Student: How does a small helical binder hold on to a site that mixes exposed hydrophobic side chains with backbone polar groups and a charged loop?

Tutor: It has to cover the nonpolar patches without stranding polar groups that lose their water. That is the problem posed by primosomal replication protein N from Burkholderiales. All structures and outcomes here are computed predictions, untested by experiment.

Student: The target sequence is: MNQVDLTACIAELSPLRYTPAGIPAINFILEHESEVLEAGISRQVKLTIKAVAFGTLAEQAVKLSLGKPFRFTGFLINARTSKGVVFHIQALHPTPQAEQVLNPI

The 68-residue starting binder is: SSFRELQAEFARLFIKARAGGDVDLYELLALGAKIHRMAYDMGDSYALSEYHQYLEDVMEMIERRRNS

Folding the sequences together gives this model.
């Protein structure tokens, strides 16, 4: 099982482009911050990760606001041309904007 | 050819091309694009991701030959 569920803000969003197969594609830089409990100790977590989306999801993503949190689901894969991982997004979900970021429900 | 047979064919040619072998890179790109499109239409997210990266690699190989 390779499935990731991540709440993050979009720090950077590429222009929409098309692959040689004619499939829309978009690249993101996602930033995540949270506080987690690990072995009874509160720990600040910060993460910056590259992501990509295809198809109708890419077309939706080009319209998203930078700096607002969204929930992303997908999987991780190694980048072929660099050392690192890329988060391949399969779905994104409505922002807490309707629920207020300051009062998460 | 089945989706898996096309993938196997691409993999063989890609390895040969990366080693500097005699492969038509534009035909390799076309094969990779066909597989990438099939993966998208089938909802095979892993293959979609894999072939997105393969297509970028082949395009880079083409560019390197133009600049040499």
């Amino acid at each position: 099982m390779n499935q990731v569920d991540l709440t993050a803000c979009i720090a950077e969003l590429s222009p929409l482009r098309y692959t040689p197969a004619g499939i829309p594609a978009i690249n993101f830089i996602l930033e995540h911050e949270s506080e987690v409990l690990e072995a009874g100790i509160s720990r600040q977590v910060k993460l910056t990760i590259k992501a990509v989306a295809f198809g109708t999801l890419a077309e939706q993503a080009v319209k998203l606001s930078l700096g607002k949190p969204f929930r992303f689901t997908g999987f991780l894969i190694n980048a072929r041309t660099s050392k690192g991982v890329v988060f391949h997004i399969q779905a994104l979900h409505p922002t807490p904007q309707a629920e207020q970021v300051l009062n998460p429900i | 050819s089945s989706f898996r047979e096309l993938q196997a064919e691409f993999a063989r040619l890609f390895i040969k091309a990366r080693a500097g072998g005699d492969v038509d890179l534009y035909e390799l790109l076309a094969l990779g694009a066909k597989i990438h499109r099939m993966a998208y239409d089938m909802g095979d997210s892993y293959a979609l991701s894999e072939y997105h990266q393969y297509l970028e690699d082949v395009m880079e190989m083409i560019e390197r030959r133009r600049n040499s």

The first step is R37D/S49E/Y54K. Binder R37 lies against target I23, S49 touches F75 and hydrogen-bonds to H88, and Y54 rests on R80. What happens?

Tutor: It is predicted to be deleterious, leaving no reliable pose. Carboxylates beside hydrophobic residues may be costly, but the three mutations cannot be separated.

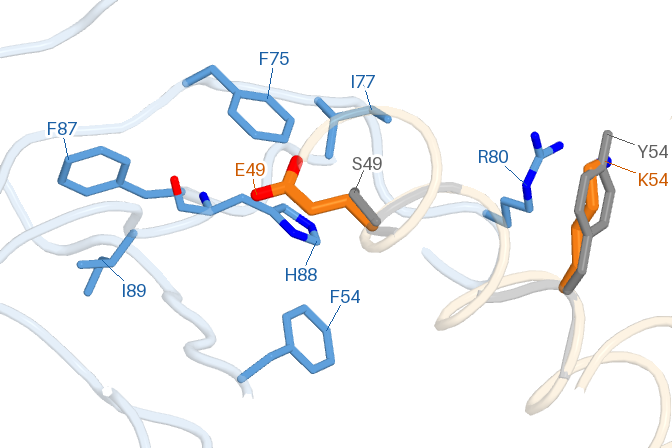
S49E and Y54K are laid onto the earlier pose near target F75, H88 and R80, with old side chains gray, new ones orange and target residues blue. Here and below, any dashes link polar atoms that lie close in one sampled model; the text goes by what most predictions agree on, which may be fewer bonds.

Student: What about A33F/S49L/M59L? Binder A33 meets the target's P20 and A21 loop, M59 meets P20, and S49 faces F75 and H88.

Tutor: This is expected to hurt, and the placement becomes uncertain. Bulk at either small position could hold the surfaces apart.

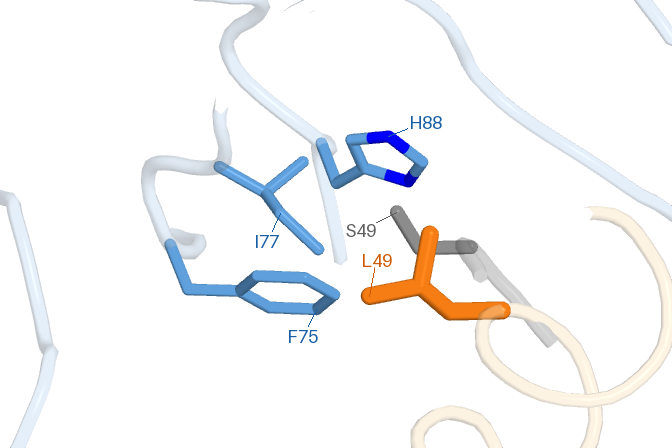
S49L is shown with target F75, I77 and H88.

Student: Next is Y46M/E50K, in helix 3. Y46 contacts target F75 and hydrogen-bonds to the N2 backbone, while E50 grazes R80.

Tutor: The pair is predicted to be neutral, so the baseline stays. M46 keeps the F75 contact without the hydrogen bond, and K50 has no stable partner. Packing may matter more at 46 than the hydroxyl.

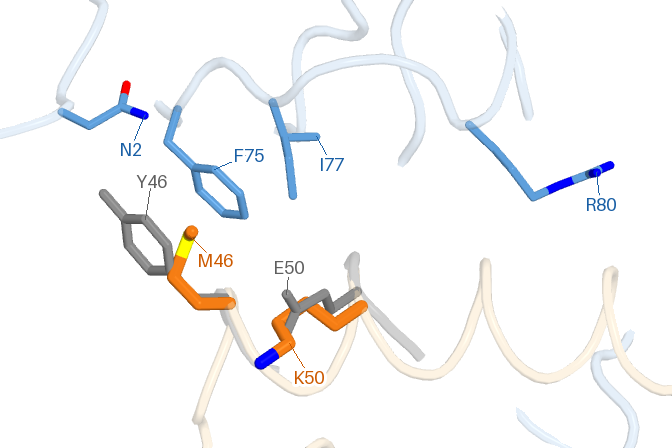
Y46M and E50K appear with target N2, F75, I77 and R80.

Student: And L29I/L48F? Binder L29 brushes target P20, and L48 sits against F54.

Tutor: These are predicted to be deleterious, with no dependable binding mode. Phenylalanine may crowd F54, or beta-branched isoleucine may suit helix 2 less well.

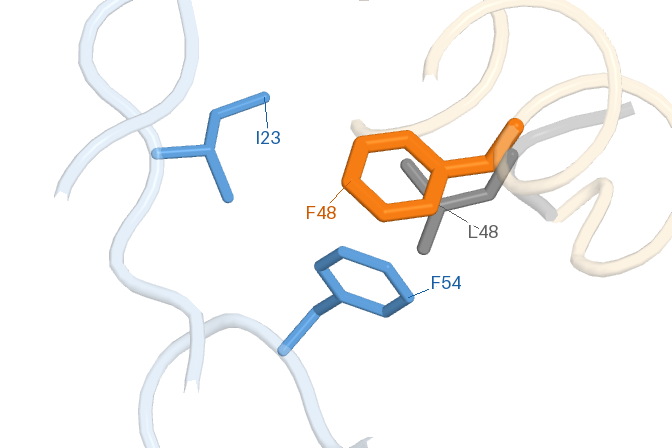
L48F is drawn beside target I23 and F54.

Student: R37L/Y40A/Y46L changes the binder's contacts with target I23, with I23 and G55, and with N2 and F75, respectively.

Tutor: That is expected to hurt; the complex no longer settles convincingly. Losing both tyrosine rings plausibly uncovers hydrophobic surface, though R37L could also be responsible.

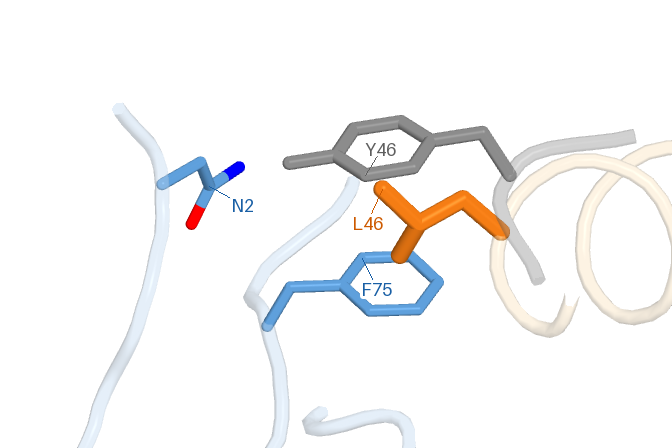
Y46L is overlaid on the earlier pose with target N2 and F75.

Student: What of S45Y alone? The binder's serine touches target F75 and Q90, hydrogen-bonding to the latter.

Tutor: The prediction is neutral, and it is not kept. Tyrosine contacts both residues without the hydrogen bond, which suggests there is room here.

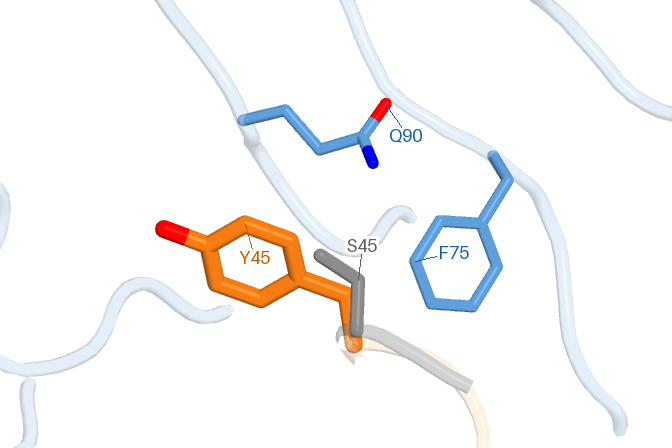
S45Y is shown against target F75 and Q90.

Student: Then comes Y40F/S49Q. Y40 covers target I23 and G55, and S49 is still bonded to H88.

Tutor: It is predicted to be deleterious, without a trustworthy pose. This is another larger residue at 49, hinting at limited space, although the missing Y40 hydroxyl may contribute.

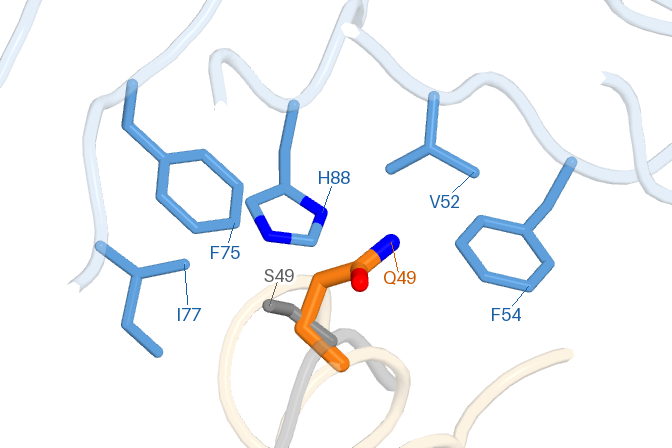
S49Q appears among target F54, F75, I77 and H88.

Student: How about E56P? Binder E56 makes no lasting target contact.

Tutor: Proline is expected to hurt, and the docking becomes unreliable. It lacks the backbone NH needed within a helix, so it probably distorts helix 3, which supplies much of the interface.

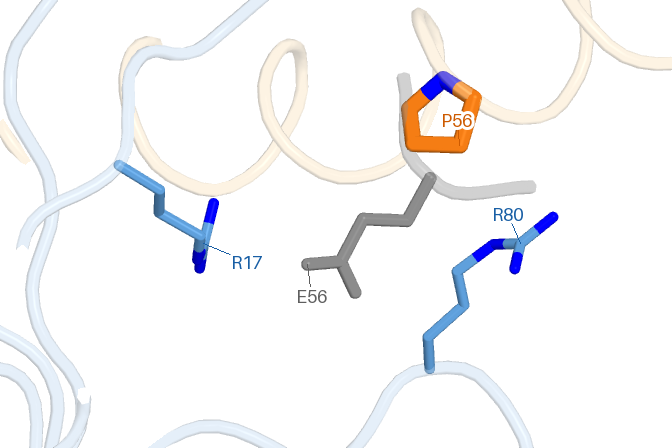
E56P is drawn with target R17 and R80.

Student: R37K preserves the charge of the binder residue lying on target I23. How does it fare?

Tutor: Even alone, it is predicted to be deleterious, with no clear pose. Charge seems insufficient; arginine's flat guanidinium group offers packing and hydrogen bonding that lysine cannot copy.

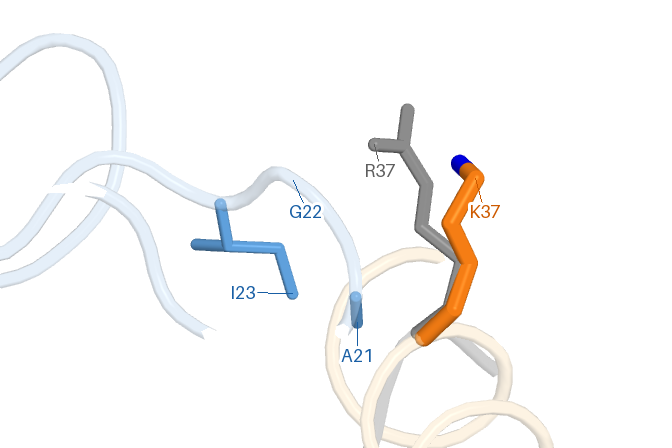
R37K is shown beside target A21, G22 and I23.

Student: Consider L48F/Y54I. Binder L48 contacts target F54, and binder Y54 contacts target R80.

Tutor: The pair is expected to hurt, again leaving the placement in doubt. Both variants carrying L48F behave this way, making it a suspect, but neither isolates it.

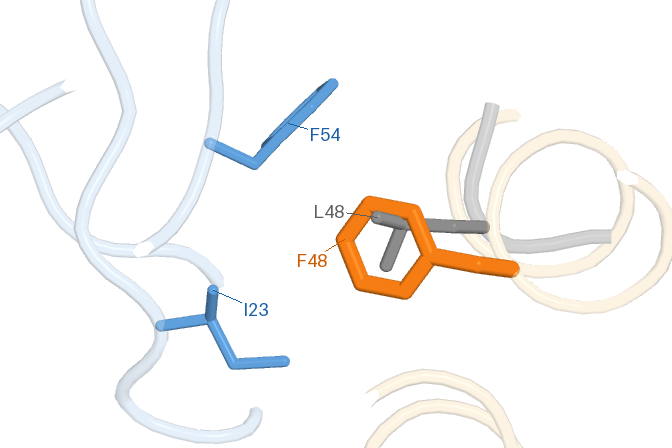
L48F appears with target I23 and F54.

Student: I15K is in helix 1, where the isoleucine has no steady contact with the target.

Tutor: It is predicted to be beneficial and becomes the baseline. K15 has no steady contact either, but binder R37 gains a hydrogen bond to the target's A21 backbone, and F14 now meets R80. The effect looks indirect, and the contacts do not reveal its cause.

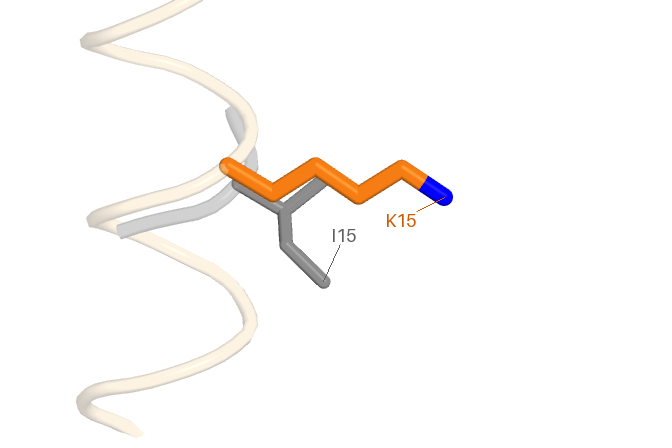
I15K is shown with no target residue near enough to draw.

Student: On that baseline comes S49A/D57E/M59E. S49 now touches target I77 and bonds to H88, D57 forms a salt bridge with R80, and M59 lies on P20.

Tutor: These are expected to help, and all three carry forward. A49 nestles against F75 and H88, E57 keeps the salt bridge while packing on R80 and T81, and E59 only skims P20. Binder F14's packing and S45's bond to Q90 disappear. Alanine's compactness and glutamate's reach may both contribute.

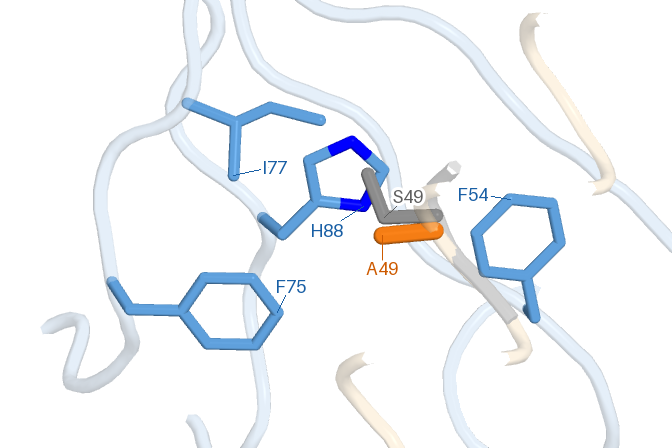
S49A is drawn among target F54, F75, I77 and H88.

Student: What about F14Y/S45N? Binder F14 just grazes target R80, and S45 contacts F75 and Q90.

Tutor: This step is predicted to be neutral and is set aside. Y14 hydrogen-bonds to R80, while N45 retains only F75. The changes may cancel, or both may matter little.

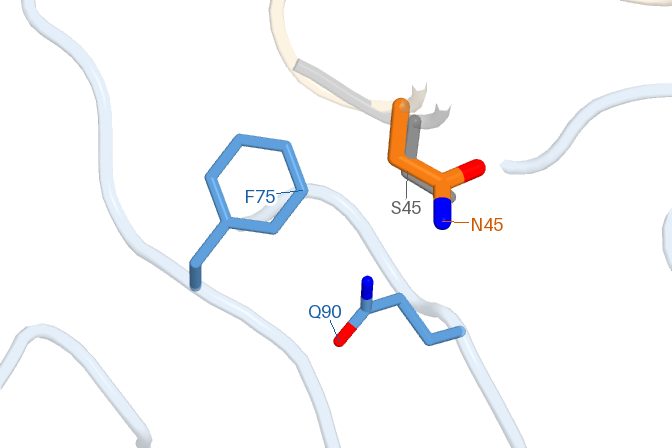
S45N appears beside target F75 and Q90.

Student: Next is A49L/Q53M. A49 sits on target F75 and H88. Q53 contacts I77, A79 and R80, and hydrogen-bonds to the backbone of N78 and R80.

Tutor: It is predicted to be strongly deleterious, with no credible pose. Methionine cannot replace the amide's hydrogen bonds, and leucine probably overfills 49, though their shares are unknown.

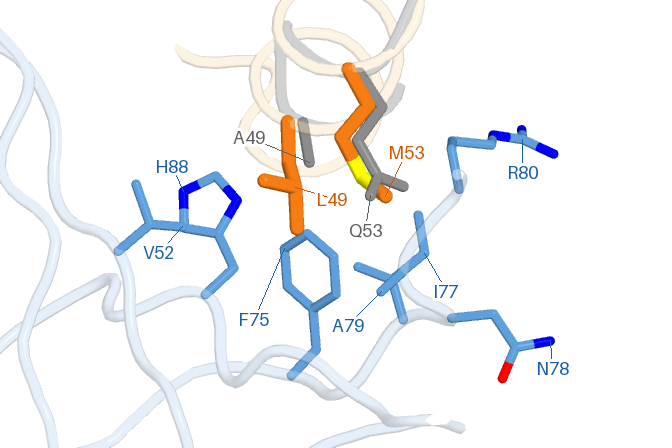
A49L and Q53M are shown with target F75, I77, N78, R80 and H88.

Student: And Y54S/L55F/E57D? Binder Y54 rests on target R80, L55 on P20, and E57 touches T81 and pairs with R80.

Tutor: Together they are expected to hurt considerably. S54 scarcely reaches R80, F55 still meets P20, and D57 keeps the salt bridge but loses T81. Thinner packing around that loop or extra bulk at 55 could be responsible.

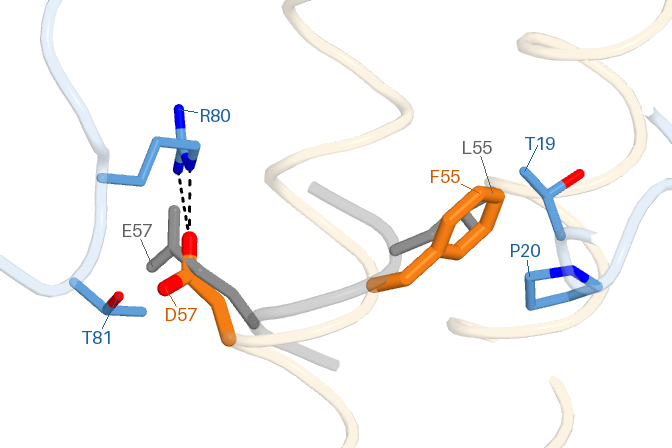
L55F and E57D appear with target T19, P20, R80 and T81.

Student: Now H36Q/Y54K. H36 hydrogen-bonds to target T19 and contacts A21 and I23, while Y54 lies against R80.

Tutor: This is predicted to be beneficial, giving a new baseline. Q36 preserves the histidine's contacts, and K54 has no steady partner. Target R80 gains salt bridges to binder E56 and E60 and is no longer near the like-charged binder R18, although Q53 loses its A79 contact and R80 backbone bond. Removing the ring may free R80 to meet the acids, but neither mutation is isolated. Y54K also featured in the first step, so context matters.

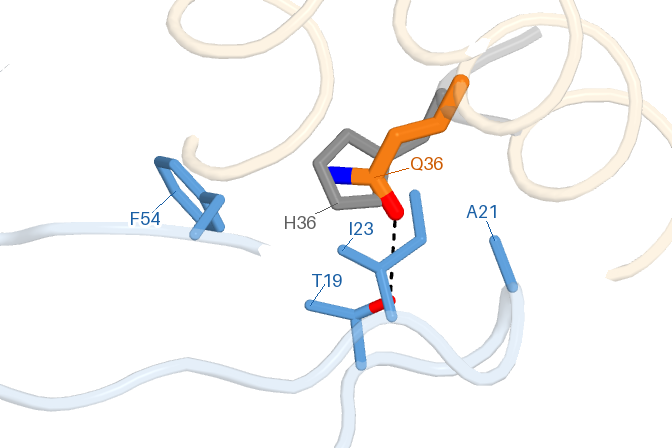
H36Q is drawn with target T19, A21, I23 and F54.

Student: What does A33K/R37K do? A33 lies against target P20 and A21, and R37 bonds to the A21 backbone.

Tutor: Expect it to hurt badly. K33 contacts only P20, K37 loses the hydrogen bond, and binder L29 loses its packing on P20. This agrees with R37K alone, and the long lysine at 33 may also push the loop away.

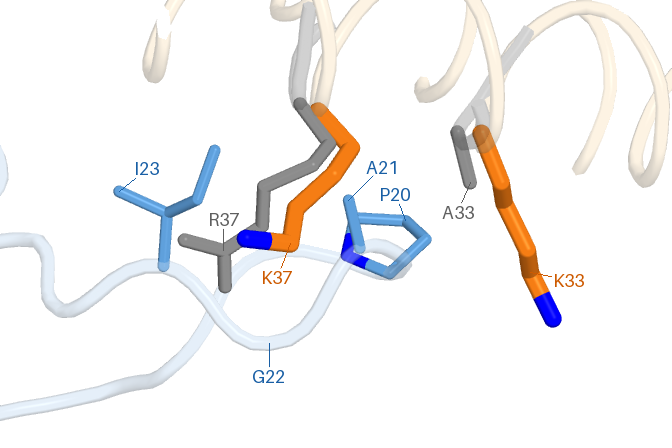
A33K and R37K are shown along target P20, A21, G22 and I23.

Student: And Y46S/L55S/E59D? Y46 contacts target F75 and the N2 backbone, L55 covers P20, and E59 brushes P20.

Tutor: The prediction is strongly deleterious. The serines hardly reach F75 and P20, the N2 bond is gone, and D59 has no stable contact. Lost hydrophobic coverage is the likely cost.

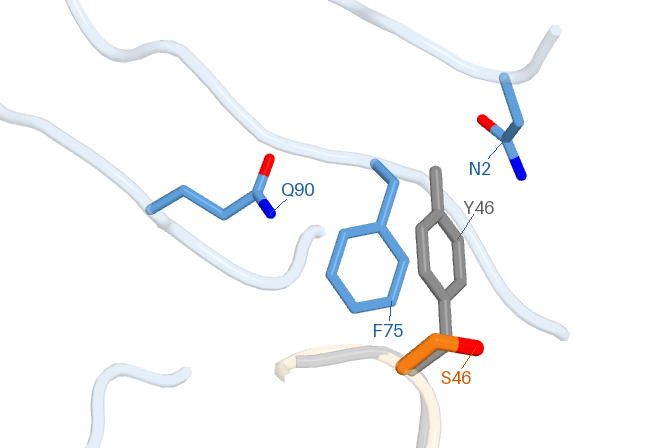
Y46S appears with target N2, F75 and Q90.

Student: Which design comes out best?

Tutor: The one carrying I15K/H36Q/S49A/Y54K/D57E/M59E, predicted to be far better than the start, with a confidently modelled interface. Its sequence is: SSFRELQAEFARLFKKARAGGDVDLYELLALGAKIQRMAYDMGDSYALAEYHQKLEEVEEMIERRRNS

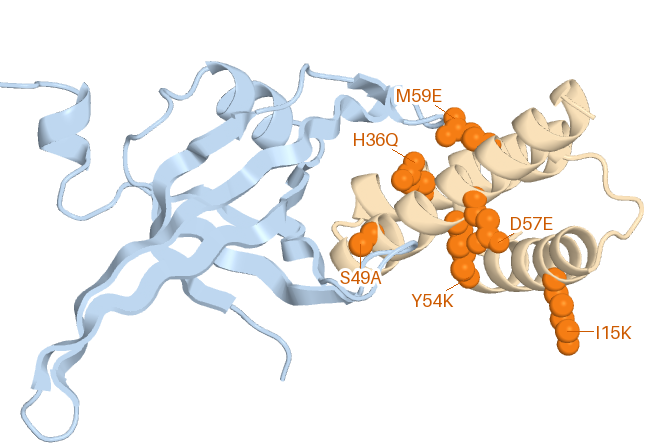
The final complex shows the target in pale blue, the binder in pale orange and the mutated side chains as orange spheres.

Student: So what does this target want from a binder?

Tutor: The predictions favor a close hydrophobic fit bordered by well-placed polar groups. On binder helix 2, that means L29 and a small A33 against the target's P20 loop, Q36 bonding to T19, R37 bonding to the A21 backbone, and Y40 over I23. On helix 3, they favor a sizeable nonpolar side chain at 46 and a small one at 49 against target F75, L48 and H52 against F54, and L55 on P20. Q53 bonds to the target's N78 backbone, and glutamates at 56, 57 and 60 surround R80, while position 45 is tolerant.

The clearest things to avoid are lysine at 37 and proline within helix 3. Combined mutations also argue, less certainly, against bulk at 33 or 49, phenylalanine at 48, losing the amide at 53, and shrinking the side chains at 40, 46 and 55 to alanine or serine.